Biochemist: The target is a Reelin domain-containing protein from Gammaproteobacteria.

Target sequence: MKIKLLSMLFVFISFYSNAAAPTCSSQHGGYCSYSGSVKSIYVNKGGSILMYFDQAMSPSEPGKANMNVTQFSAGIINISDNPEFAKMFYSTALAAQSTGRNITIQMRGSQSGYPVIDRIWLSSK

Starting minibinder sequence: DEDEEVVEAALQYFKEQIRKKRENGDDDDDEEEEQDLFFAGMDFAYLLKRNPEYAEESLRRLREFL

Predicted structure:
Amino acid sequence: MKIKLLSMLFVFISFYSNAAAPTCSSQHGGYCSYSGSVKSIYVNKGGSILMYFDQAMSPSEPGKANMNVTQFSAGIINISDNPEFAKMFYSTALAAQSTGRNITIQMRGSQSGYPVIDRIWLSSK
Amino acid sequence: DEDEEVVEAALQYFKEQIRKKRENGDDDDDEEEEQDLFFAGMDFAYLLKRNPEYAEESLRRLREFL
């Protein structure tokens, strides 16, 4: 009887997946998407925001979107390009981080070797 | 602590690359290039800790632009 209970525990473990890394596609003109936690947020006086992924993007992904990416750990926003979006992004990302909710972002193009973030939303779960 | 030490070492490596480039090349866009190299160092340190195979590819791609 106790042996059957242990076997059921092993079955539940097999569904655990931690695949929170960006993936990229040639669709819609080429983009990358990340759905996962906000691991960390970096902001500097020079006007850059970096948002780090749970797991780095595979180097094989950016080429699928024709994106010239050399740094795989984060996405970037240049605040001066769209200050209103940068503020909305930061608020959404910080809220997700502080509540433990996942976000989804999309990224297009590259800047400073990072994929450029142009969309964010909170995940329902 | 270990992550900070790795980041610092990577930053020193990339600062040295900037210095060598200045000795052998033109001195234009230094502030922009230094910021880009700083970002590359941060990313390299992160990758080296978690995904060393990605760090190698990142460095290979960066060498094509340096």

All structures and binding changes here are computational predictions, unconfirmed by measurement.

How does Q35I in the binder change affinity for the target?

Structural biologist: It probably lowers it, by prediction. Binder Q35, on helix 2, has no steady target contact, yet with isoleucine there the complex cannot be placed reliably. The contacts don't explain the loss. The starting design remains our reference.

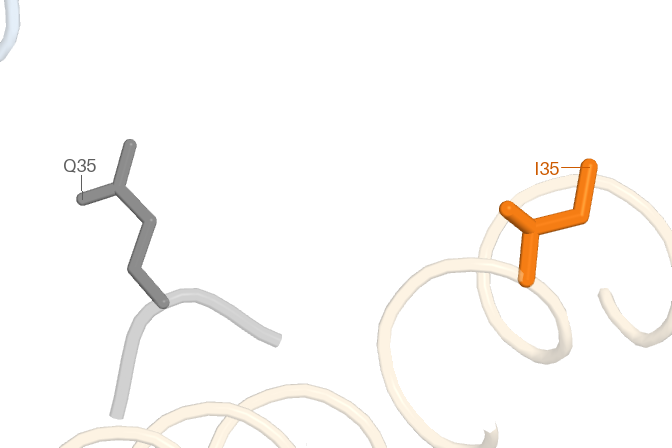
Q35I overlaid on the reference pose, with the old side chain gray and the new one orange; target residues, blue in close-ups, are too distant to appear here. These views use one predicted model apiece and draw its polar contacts as dashes; the description keeps to bonds found in a majority of the models.

Biochemist: Any binding benefit from V6R?

Structural biologist: None. It's a predicted liability in this design. Binder V6, on helix 1, makes no lasting contact with the target, and the arginine variant has no dependable pose. Perhaps a long, charged side chain finds no partner in this arrangement. We keep valine.

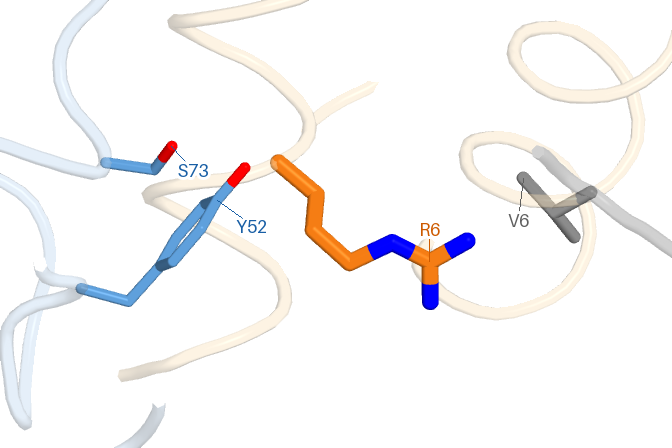
V6R overlaid on the reference pose, with target Y52 and S73.

Biochemist: Suppose we introduce D43E. What happens to binding?

Structural biologist: Predicted binding increases. On binder helix 2, aspartate lies against target Q71 and Y114 and hydrogen-bonds to the S73 side chain and the backbone of F72 and S73. Glutamate keeps those bonds and adds one to target Y114, plausibly because its extra methylene extends the carboxylate's reach.

The pose also shifts, bringing in helix 1: binder V6, A9 and Y13 now meet target P59, F72 and T70, respectively. Binder F39 loses a backbone hydrogen bond to target Y114, and binder Y54 leaves target A56 and M57. This variant becomes the reference.

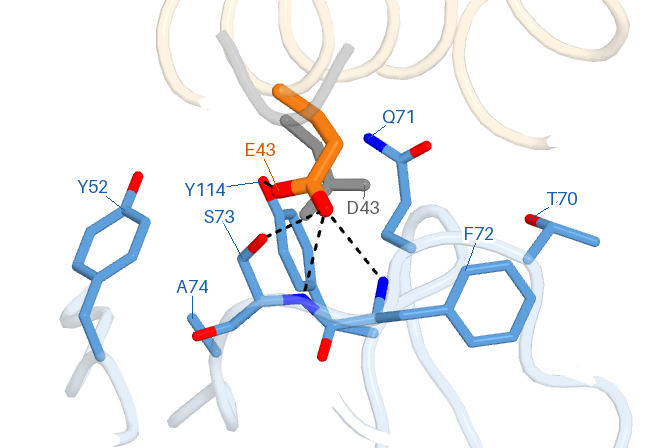
D43E with target Y52, Q71, F72, S73 and Y114.

Biochemist: Evaluate E43Y: better binder, worse binder, or equivalent?

Structural biologist: A much worse binder, as modelled, with no trustworthy placement. Tyrosine's bulky ring and single hydroxyl probably cannot reproduce the carboxylate's bonds to target F72, S73 and Y114.

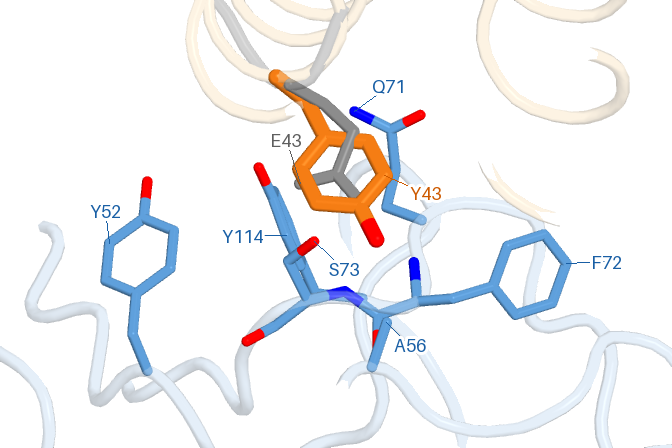
E43Y overlaid on the reference pose, with target Q71, F72, S73 and Y114.

Biochemist: Is it correct to say that D36H outperforms the reference?

Structural biologist: No, it is predicted to underperform badly. Binder D36, on helix 2, rests against target S112 and hydrogen-bonds to it. With histidine, no clear binding mode emerges. A compact acceptor may suit that loop serine better than an imidazole ring.

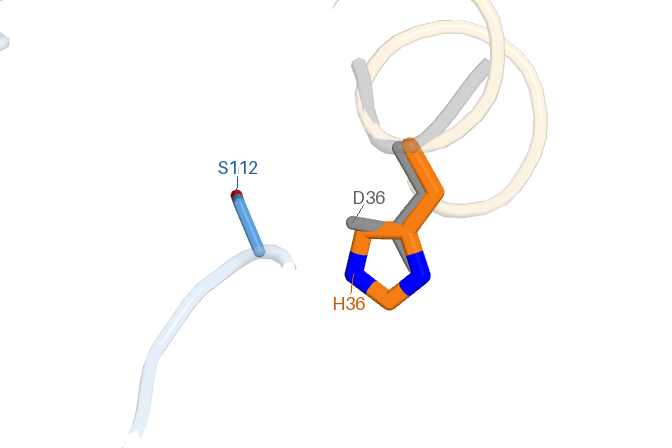
D36H overlaid on the reference pose, with target S112.

Biochemist: How does F38L change affinity?

Structural biologist: It is expected to lower it sharply. Binder F38, on helix 2, only grazes target Y42, yet leucine leaves the pose uncertain. So faint a contact doesn't explain the loss, though the ring might support the binder's own fold.

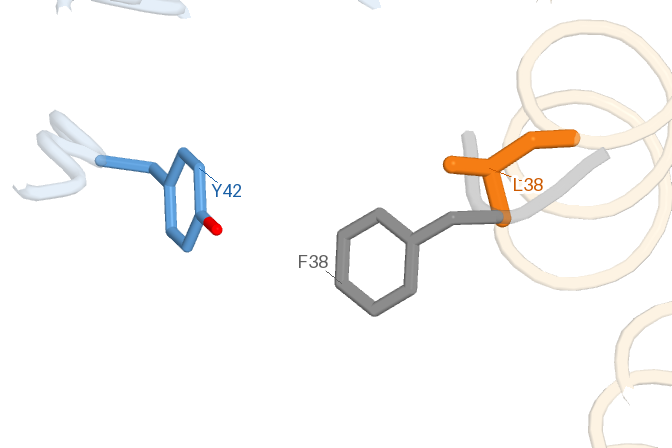
F38L overlaid on the reference pose, with target Y42.

Biochemist: Any benefit from F39T?

Structural biologist: None. It's a large predicted liability. Binder F39, on helix 2, nestles among target Y42, S48, L50, S112 and Y114, with a backbone hydrogen bond to Q71. The threonine variant has no reliable pose. A short, polar, beta-branched side chain probably covers this partly hydrophobic patch poorly.

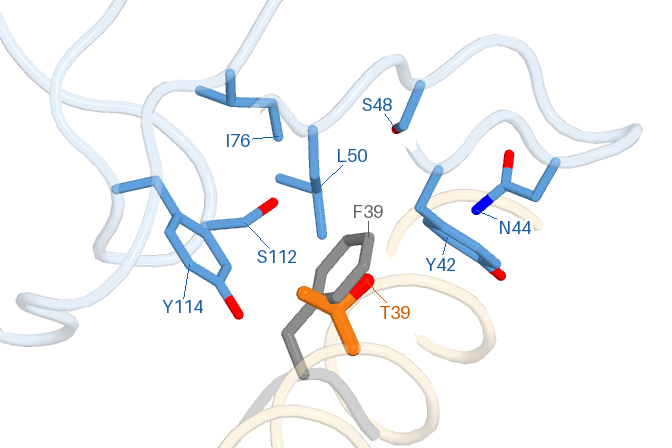
F39T with target Y42, S48, L50, I76, S112 and Y114.

Biochemist: What happens if V6R goes into the reference that now carries D43E?

Structural biologist: Predicted binding increases. In the shifted pose, binder V6 already touches target A56, P59 and F72. Arginine preserves that packing and adds a hydrogen bond to the backbone of target M57. Binder E2 also gains contact with target S58 and P59, and binder Y13 with target S112, while binder Q35 loses a hydrogen bond to that serine.

The same mutation hurts the starting design, so its value apparently depends on D43E bringing helix 1 within reach of the target loop. The reference now carries both.

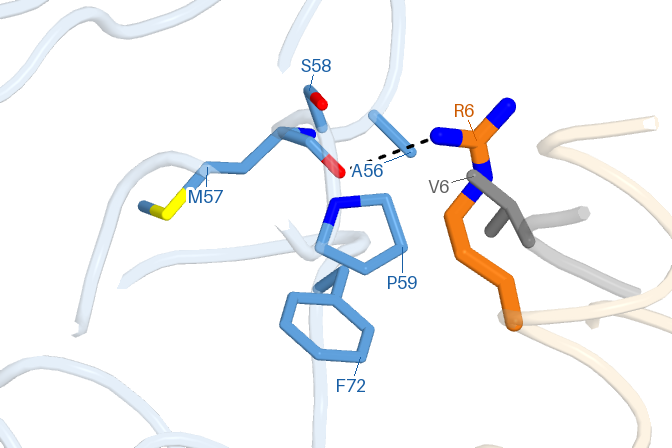
V6R with target A56, M57, S58, P59 and F72.

Biochemist: Is Y13A a better binder, a worse one, or equivalent?

Structural biologist: Far worse, by prediction. Binder Y13, on helix 1, spans two target loops, touching T70 and Q71 in one and S112 and G113 in the other. Alanine merely brushes the first pair, and seems too small to bridge the loops. Binder R6 gains a hydrogen bond to the backbone of target A56, but binder E2 loses its packing against target S58 and P59.

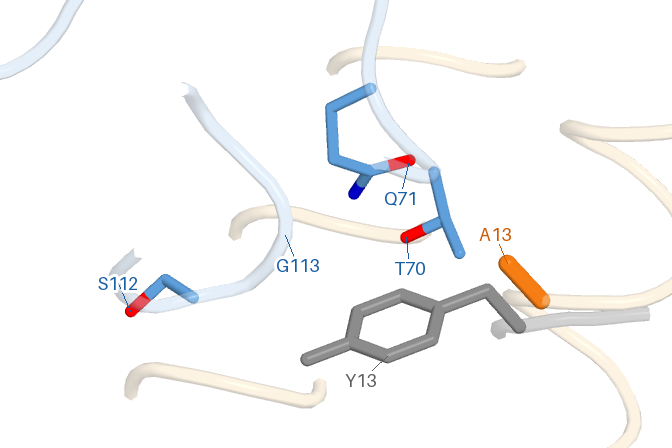
Y13A with target T70, Q71, S112 and G113.

Biochemist: Would it be fair to say Y13N outperforms the reference?

Structural biologist: No, its computed binding falls far short. Asparagine still meets target T70 and hydrogen-bonds to Q71, but lacks tyrosine's contacts with S112 and G113. Binder D36 picks up packing against target S112. These gains apparently cannot replace a broad ring lying across both loops.

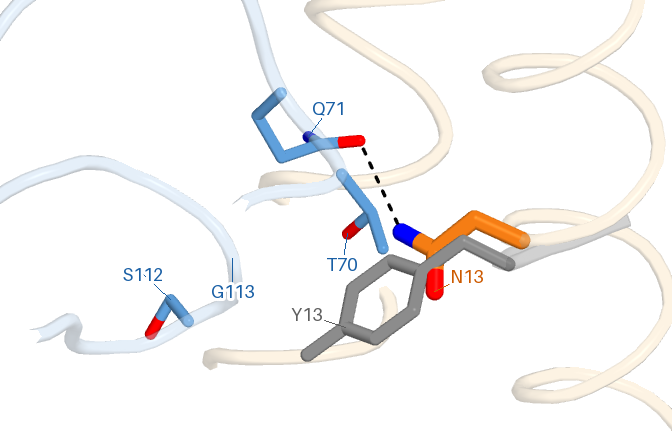
Y13N with target T70, Q71, S112 and G113.

Biochemist: How does R50E change affinity?

Structural biologist: It probably leaves it about unchanged, according to the prediction. Binder R50, on helix 2, sits near the similarly positive target K39. Glutamate turns that pairing into a salt bridge, and binder Q35 regains its hydrogen bond to target S112. The contacts look better and don't explain the flat result, although water may screen these charges. The mutation is not carried forward.

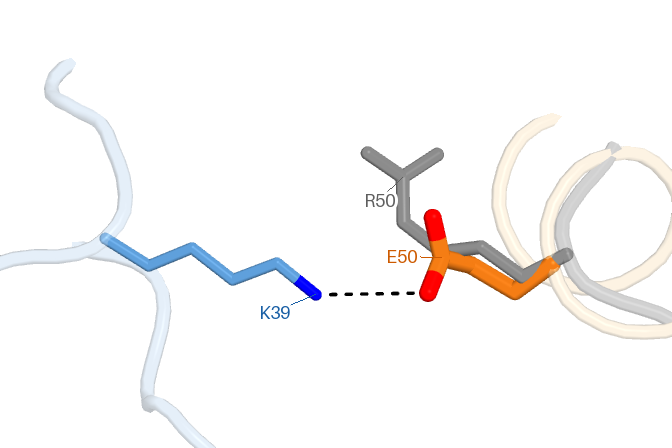
R50E with target K39.

Biochemist: Any binding benefit from E43V?

Structural biologist: None. It's a severe liability in the model, leaving no credible pose. Binder E43 fits against target Q71, S73 and Y114 and hydrogen-bonds to F72, S73 and Y114. Valine's short hydrocarbon side chain can form none of those bonds, which likely accounts for the loss.

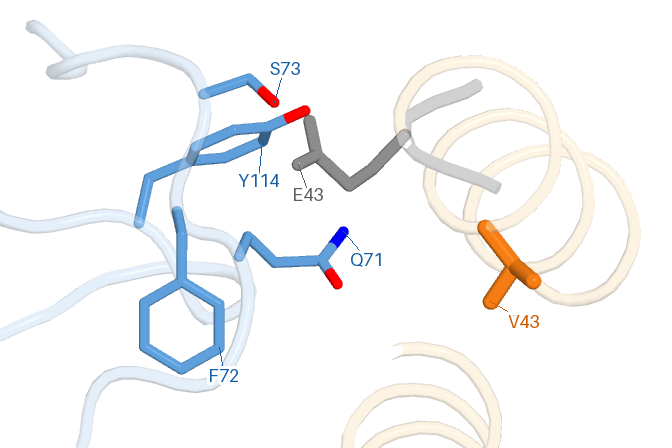
E43V overlaid on the reference pose, with target Q71, F72, S73 and Y114.

Biochemist: Say we introduce A40L. What happens to binding?

Structural biologist: Predicted binding drops steeply. Binder A40, on helix 2, just reaches target Q71, and with leucine the binder's position becomes uncertain. There may be no room for a larger side chain, since a light contact need not mean an empty pocket.

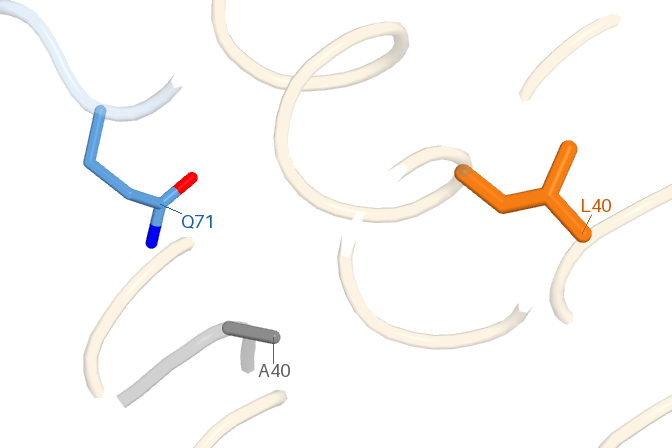
A40L overlaid on the reference pose, with target Q71.

Biochemist: Evaluate F39L: better, worse, or equivalent?

Structural biologist: A better binder, as modelled. Phenylalanine presses against target Y42, S48, L50, I76, S112 and Y114, with a backbone hydrogen bond to Q71. Leucine only skims those residues and target N44, so its own contacts don't explain the gain.

Nearby, though, binder Q35 gains a hydrogen bond to target N44 and contact with G46, and binder D36 settles against target S112. Leucine may let this stretch of helix 2 seat better while retaining hydrophobic bulk that threonine lacks. F39L joins D43E and V6R in the reference.

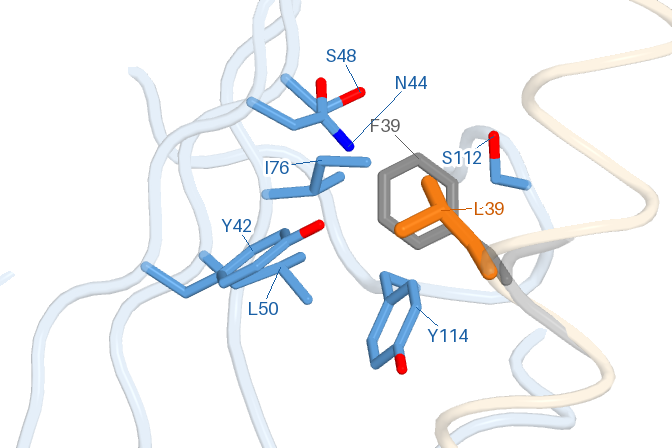
F39L with target Y42, N44, S48, L50, I76, S112 and Y114.

Biochemist: Is it correct that E43R outperforms this reference?

Structural biologist: No, it is predicted to underperform by a wide margin, with no convincing pose. Glutamate can accept hydrogen bonds from the backbone of target F72 and S73 and the hydroxyls of S73 and Y114. Arginine is longer, positive and a donor. Taken with the aspartate, tyrosine and valine results, this suggests the site favors a carboxylate with glutamate's reach.

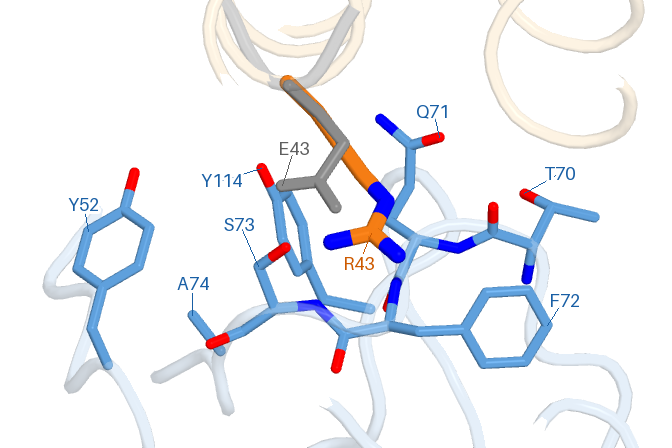
E43R overlaid on the reference pose, with target Y52, Q71, F72, S73 and Y114.

Biochemist: How does Y13Q change affinity?

Structural biologist: It is expected to lower it greatly. Binder Y13 covers target T70, Q71, S112 and G113, and in this reference also hydrogen-bonds to the G113 backbone. The glutamine variant cannot be positioned with confidence. As with alanine and asparagine, the likely shortfall is the missing aromatic surface. Tyrosine stays.

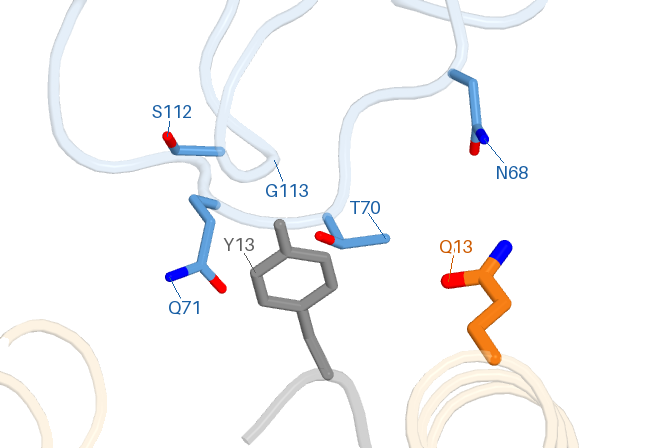
Y13Q overlaid on the reference pose, with target N68, T70, Q71, S112 and G113.

Biochemist: Which design is best overall?

Structural biologist: The one carrying V6R, F39L and D43E. Its predicted binding is far better than the starting design's, and its interface is modelled with confidence.

Final sequence: DEDEERVEAALQYFKEQIRKKRENGDDDDDEEEEQDLFLAGMEFAYLLKRNPEYAEESLRRLREFL

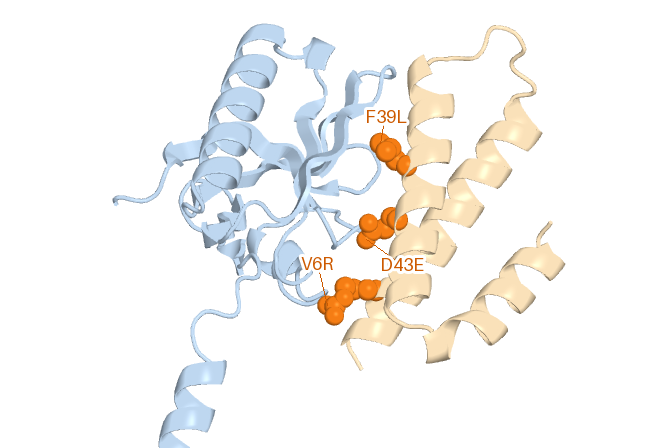
The final complex, with the target pale blue, the binder pale orange and the side chains changed by V6R, F39L and D43E as orange spheres.

Biochemist: So what does this target want from a binder?

Structural biologist: On binder helix 2, the predictions favor glutamate at 43, bonding to target F72, S73 and Y114, and a medium-sized hydrophobic side chain at 39, where leucine beats phenylalanine. Around them, binder D36 hydrogen-bonds to target S112, and binder Q35 to target N44, S48 and the G46 backbone. Binder M42 rests against target Y42, and binder Y46 against target Y52 and S73, though no variant tests either.

On helix 1, they favor tyrosine at 13 to bridge two target loops, and arginine at 6 to reach the backbone of target M57, provided binder E43 is present. Binder E2 adds contacts with target S58 and P59.

They argue against tyrosine, valine or arginine at binder position 43, smaller nonaromatic residues at 13, threonine at 39, histidine at 36, leucine at 38 or 40 and, at least in the starting design, isoleucine at 35. A salt bridge from binder position 50 to target K39 brings no clear predicted gain.